Engineer: An exposed strand edge offers backbone hydrogen bonds, but a partner must also fit its side chains to the largely nonpolar surface on either side. That is the problem this bacterial P-II family nitrogen regulator poses for our 70-residue minibinder.

The target is: MPLTQRKLVTIIAESALESLLVRDLKRLGVSGYTVADVRGEGARGKRKGDWDQNRTICLTSICQSPLAHAILDHLAATYFEDYAIVAYLSDVDVHRANKF

The starting binder is: MSLVVRDENDRIVLLIFNPKIEADEDGLIVRVKGLVIRLRVDDDGKVTVQFENSDPIPIVGSNGKITIES

The predicted pose of the binder on its target:
Amino acid sequence: MPLTQRKLVTIIAESALESLLVRDLKRLGVSGYTVADVRGEGARGKRKGDWDQNRTICLTSICQSPLAHAILDHLAATYFEDYAIVAYLSDVDVHRANKF
Amino acid sequence: MSLVVRDENDRIVLLIFNPKIEADEDGLIVRVKGLVIRLRVDDDGKVTVQFENSDPIPIVGSNGKITIES
């Protein structure tokens, strides 16, 4: 099966933004997305009842170029400088491109 | 303050809000909320993003310019 090139949108942000970012992606029309978060039992270990909402999520979506650029434009226009957001585009080769 | 990379059509292809930026001989070190990334311009003139313990990722369509925008 031939590979088709698509864009991978990667958004790294504070976990408090997860529901807003997911809502934005759905409204912009992504076909799907993945969320991963970093929850540490790091060097100090997780404590009972630790609810630290400053944790970071990594949200990714594979989509066609016009939608990928629209997502970054939306982030730049919508979110304020007090939020911690890193977003960028990369190329990926995918099978079954009609799903993206 | 935002750090921005744009492509040849002036579209944003990398966006970082509120970064802390240092420079060394290998490029920029950018810190966001404990995340540490290195930005470089490679031999082809593309901006690359490198997370700790990972390979560099070239930013699609970048023209080798990194700007600070307000």
């Amino acid at each position: 099966m031939p590979l088709t090139q698509r864009k991978l949108v990667t958004i790294i942000a504070e976990s408090a933004l997860e529901s807003l970012l997911v809502r934005d992606l759905k409204r912009l029309g992504v076909s799907g997305y993945t969320v991963a978060d970093v929850r540490g039992e790091g060097a100090r270990g997780k404590r009972k009842g630790d609810w630290d909402q400053n944790r970071t999520i990594c949200l990714t979506s594979i989509c066609q170029s016009p939608l990928a650029h629209a997502i970054l434009d939306h982030l730049a226009a919508t979110y304020f400088e007090d939020y911690a957001i890193v977003a960028y585009l990369s190329d990926v080769d995918v099978h079954r491109a009609n799903k993206f | 303050m935002s750090l921005v990379v744009r492509d040849e059509n002036d579209r944003i292809v990398l966006l970082i809000f509120n970064p802390k930026i240092e420079a060394d001989e290998d490029g920029l070190i950018v810190r966001v909320k404990g995340l540490v990334i290195r930005l470089r311009v490679d031999d082809d003139g593309k901006v690359t993003v490198q997370f700790e313990n990972s390979d560099p990722i070239p930013i699609v369509g970048s023209n080798g310019k990194i700007t600070i925008e307000s």

Analyst: Binder strand 2 pairs with the target through backbone bonds from V13, L15 and F17 to target L89, A87 and I85. Every structure and outcome here is computed, not measured.

Engineer: What does D7Y+N18Y do? Both are loop positions, with D7 grazing target H69 and N18 grazing target E81 and Y83.

Analyst: It is predicted to weaken binding greatly. No reliable pose emerges, so contacts cannot explain the loss or assign it to either tyrosine.

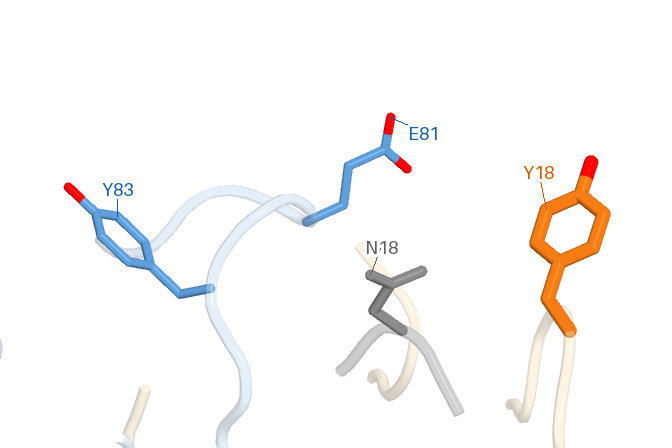
N18Y near target E81 and Y83, overlaid on the earlier pose, with the old side chain gray, the new one orange and target residues blue. These views use one predicted model apiece and draw its polar contacts as dashes; the text goes by what most predictions agree on, which may be fewer bonds.

Engineer: And D10N, at a loop residue with no lasting target contact?

Analyst: Predicted affinity is essentially unchanged. N10 also stays clear of the target, so the charge probably matters little. The working design keeps D10.

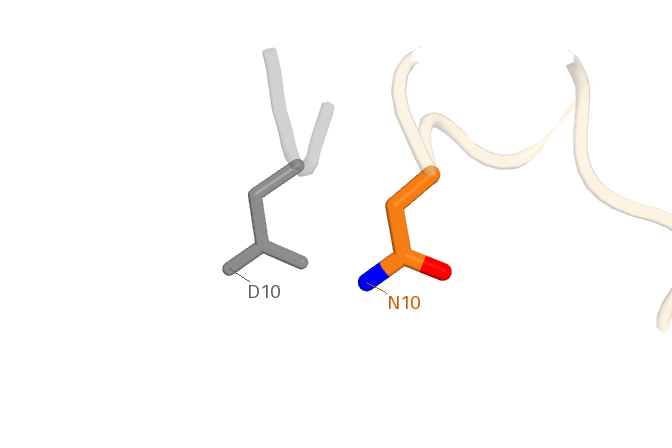
D10N, with no target residue close enough to draw.

Engineer: Take R11Q+I16Y+F17W. Loop residue R11 rests on target H69, while in strand 2, I16 meets target V86 and F17 meets target Y79, F80 and I85.

Analyst: That gives a large predicted loss, with no dependable placement of the binder. Two bigger rings may crowd the paired strand, though the swaps cannot be separated.

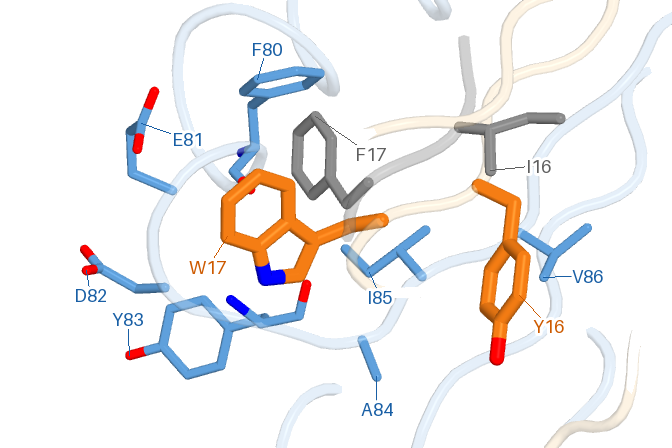
F17W and I16Y beside the target stretch from F80 to V86.

Engineer: What about L14Y+F51M+V60A? L14 and strand 6's F51 share target Y88, and F51 also reaches target I12. Loop residue V60 touches target K7, S90 and D91 and bonds to the target's L89 backbone.

Analyst: Predicted affinity is far lower, and the pose is uncertain. Reshaping several nonpolar contacts around target Y88 at once may spoil their fit.

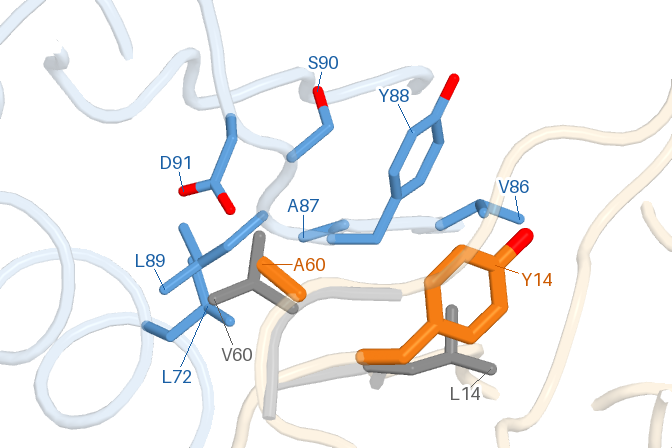
V60A and L14Y overlaid on the earlier pose, near target Y88, L89, S90 and D91.

Engineer: How does L15F+F17Y+I37F fare? L15 faces target helix residues L75 and A76, F17 lies against target Y79, F80 and I85, and strand 5's I37 touches target V86.

Analyst: It is predicted to impair binding severely. F15 adds target L72, I85 and A87, Y17 bonds to the backbone of target A76 and Y79, and F37 keeps target V86. However, binder I59 loses target Y88, and V60 loses its backbone bond. The added bulk may lever that end away.

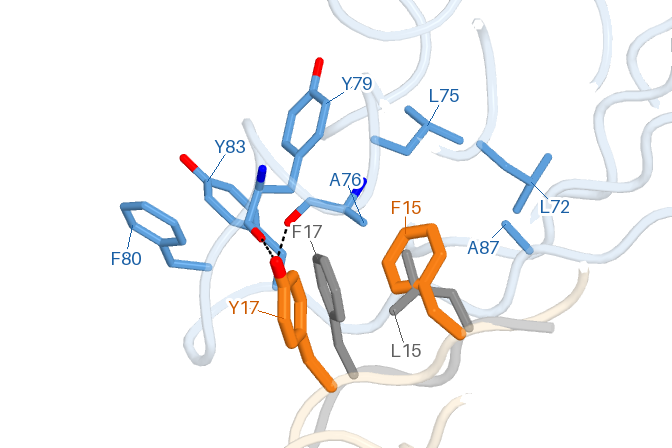
F17Y and L15F among target L72, L75, A76, Y79 and F80.

Engineer: Consider L14Y+L15I+N18D. The leucines cover target Y88, L75 and A76, and N18 just brushes target E81 and Y83.

Analyst: The predicted loss is large, with no trustworthy pose to explain it. An aspartate near target E81 could be repelled, but either strand swap might be responsible.

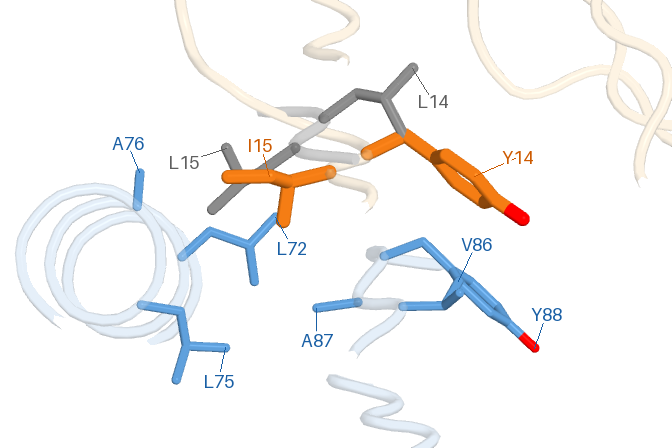
L15I and L14Y near target L72, L75, A76 and Y88.

Engineer: What about L15M alone, replacing that leucine against target L75 and A76?

Analyst: Predicted affinity is lower. M15 keeps those neighbors and its backbone bond and reaches target L72, but binder V32 loses target V86 and V60 loses its backbone bond. A longer chain may shift the binder unfavorably. The starting sequence is still the working design.

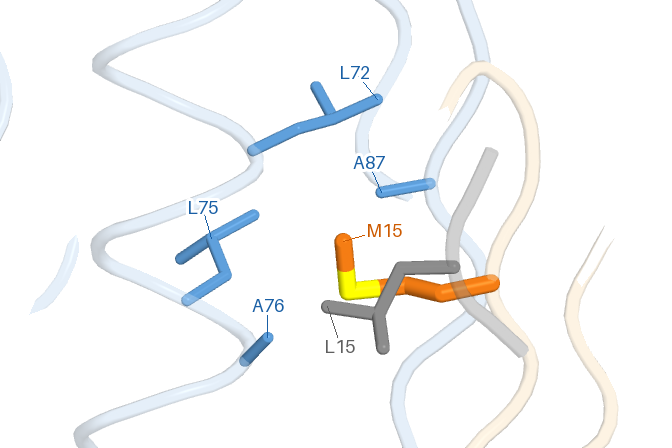
L15M with target L72, L75, A76 and A87.

Engineer: Then L15G+K33L? L15 has those helix contacts, and loop residue K33 touches only target A84.

Analyst: This variant is predicted to strengthen binding and becomes the working design. G15 keeps just the backbone bond to target A87. L33 nestles among target I12, A13, E14, A84 and I85, and its backbone bonds to target T56. Leucine plausibly fills a nonpolar niche while glycine eases crowding, but neither earns the credit alone. V60's backbone bond disappears here too, so that bond is not decisive by itself.

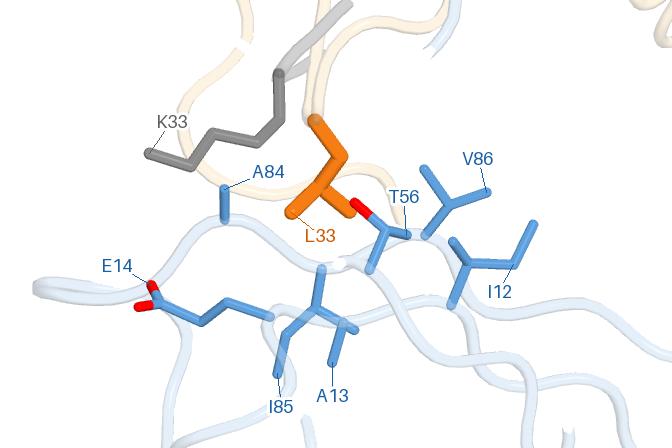
K33L with target I12, A13, E14, T56, A84 and I85.

Engineer: What happens next door with G34I? The glycine skims target G42 and A43.

Analyst: It is predicted to weaken binding. I34 meets target V38, R39, A43 and T56 and forms a backbone bond to target A43, yet L33 loses target I85. The loop may need glycine's flexibility to seat L33, so G34 stays.

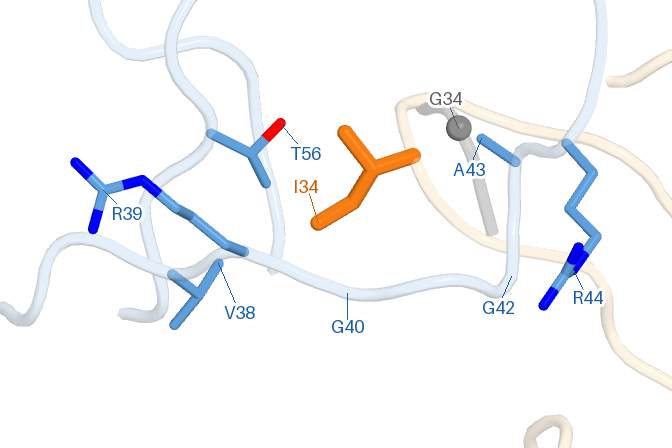
G34I with target V38, R39, A43 and T56.

Engineer: And G45S+V49I+G64A? The first two sit in strand 6 and the third in a loop, none in steady contact with the target.

Analyst: They bring a predicted gain, and all three enter the working design. I49 reaches target Y88 and V60 regains its backbone bond, while S45 and A64 stay off the interface. Isoleucine's extra carbon may improve packing, though replacing the glycines could also steady the fold.

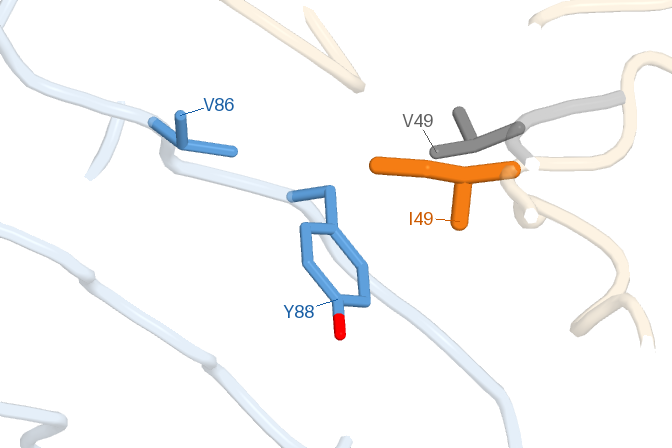
V49I with target V86 and Y88.

Engineer: What does F17A do? The ring now contacts target L75, A76, Y79, F80 and I85.

Analyst: It is predicted to improve binding, and A17 joins the working design. Alanine retains only target F80 and the backbone bond to target I85. The shorter contact list does not explain the gain, but the ring may have been a strained fit against the helices.

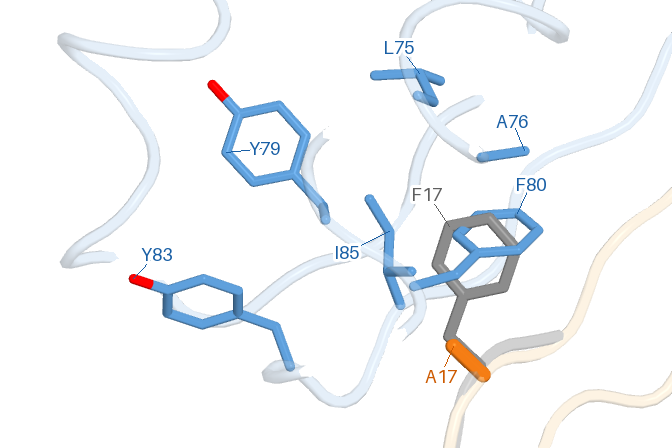
F17A with target L75, A76, Y79, F80 and I85.

Engineer: How about L14I+G15Y+I49V? L14 and I49 both touch target Y88, and G15 makes only its backbone bond.

Analyst: Predicted affinity falls sharply. I14 keeps target Y88, V49 loses it, and Y15 presses on target L75 and A76. A17 leaves target F80, and L33 and V60 lose their backbone bonds. Tyrosine may act as a wedge, although the other swaps cloud that reading.

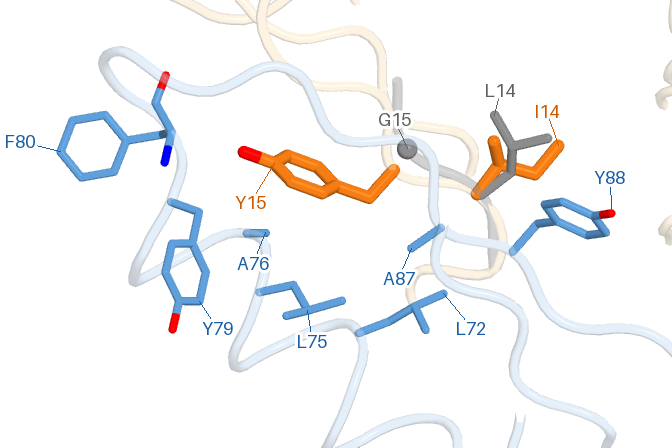
G15Y and L14I with target L75, A76, A87 and Y88.

Engineer: And A17V+V60S? A17 sits against target F80, and V60 against target L89 and S90.

Analyst: The pair is predicted to weaken binding substantially. V17 adds target Y83 and I85, but N18 loses its bonds to the backbone of target F80 and Y83, and S60 makes no lasting contact. Both ends of the interface probably loosen.

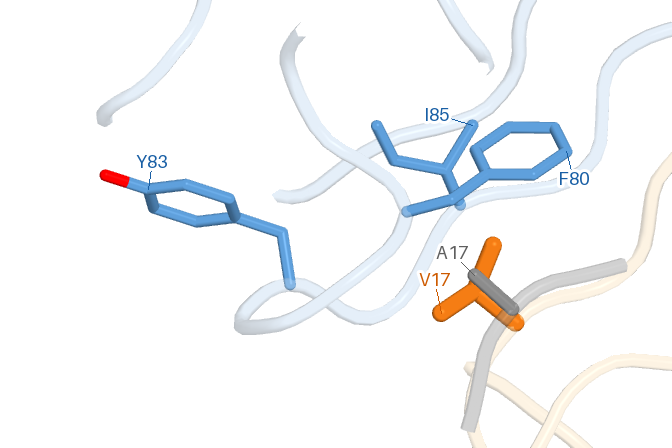
A17V with target F80, Y83 and I85.

Engineer: Take L14I+G15Q+L35S. L14 rests on target Y88, G15 pairs with target A87, and strand 5's L35 covers target I12.

Analyst: The result is a large predicted loss. I14 holds its contact, and Q15 bonds to the target's L72 backbone while touching target A76, F80 and A87. S35 trades target I12 for D50 and W51, and L33 loses its backbone bond. Burying a polar amide and giving up nonpolar cover could both be costly.

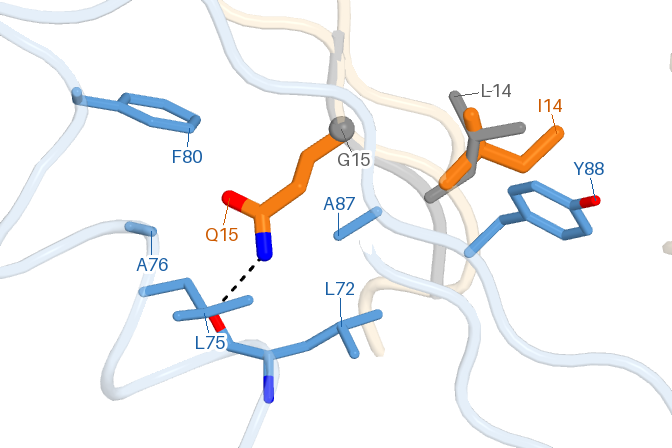
G15Q and L14I with target L72, A76, F80, A87 and Y88.

Engineer: What of V36I, in strand 5, where valine has no consistent target contact?

Analyst: Predicted binding is about the same. I36 only grazes target E41, probably burying too little to matter. The working design keeps valine.

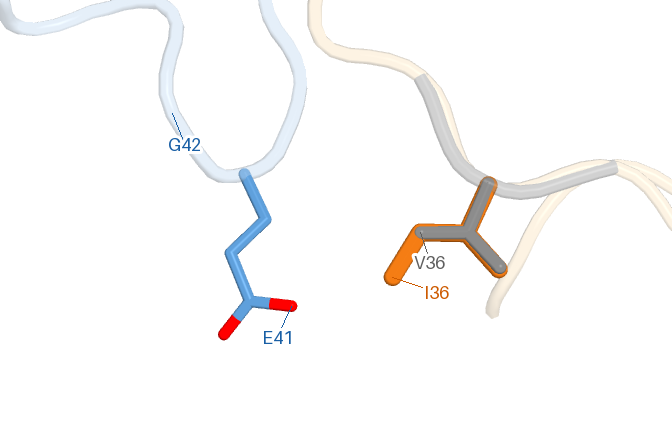
V36I near target E41 and G42.

Engineer: And L33E? The leucine lies among target I12, A13, E14, A84 and I85, with its backbone bonded to target T56.

Analyst: It is predicted to impair binding. E33 keeps only target A84, as lysine did, and L35 loses target I12. The niche seems to suit a nonpolar chain, and target E14 may also repel glutamate.

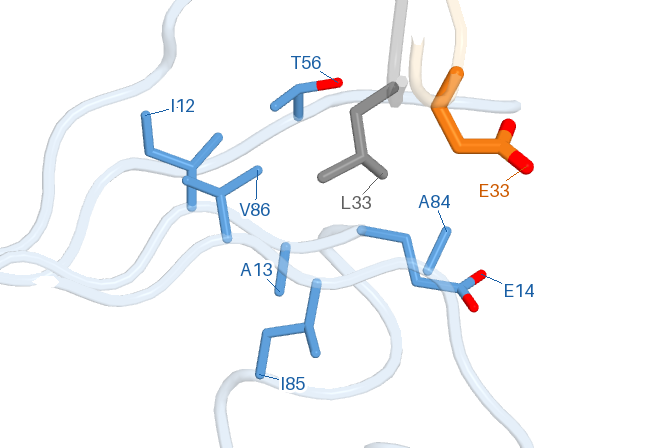
L33E with target I12, A13, E14, T56, A84 and I85.

Engineer: Which design comes out best overall?

Analyst: The one carrying L15G+F17A+K33L+G45S+V49I+G64A. Its predicted affinity is far higher than the starting binder's, and its modelled interface is confident.

Its sequence is: MSLVVRDENDRIVLGIANPKIEADEDGLIVRVLGLVIRLRVDDDSKVTIQFENSDPIPIVGSNAKITIES

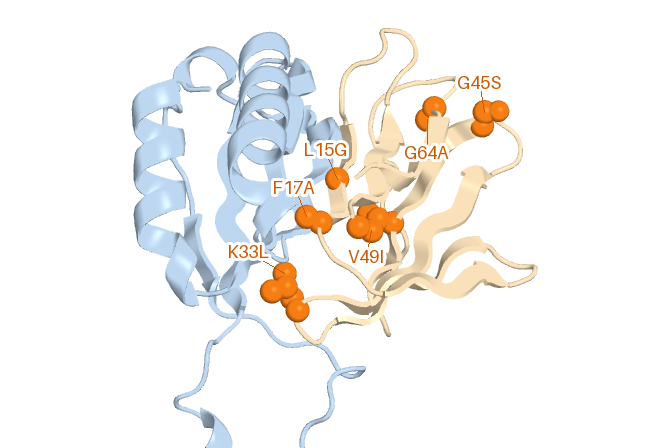
The final complex, with the target pale blue, the binder pale orange and side chains that differ from the start as orange spheres.

Engineer: So what does this target want from a binder?

Analyst: The predictions favor backbone pairing from binder positions 13, 15 and 17 to target L89, A87 and I85, with small residues facing the helices. Alanine at 17 is supported by a single swap, while glycine at 15 arrives together with L33.

They also favor nonpolar packing elsewhere: L33 and L35 around target I12, I16 on target V86, V60 on target L89 and S90, and L14, I49, F51 and I59 around target Y88. N18 supplies hydrogen bonds to the backbone of target F80 and Y83.

They argue against charge at 33, isoleucine at 34 and bulk at 15 and 17. With evidence only from combined swaps, they also discourage serine at 35 or 60. Extra contacts at one position often come with a predicted loss when neighboring residues give up theirs.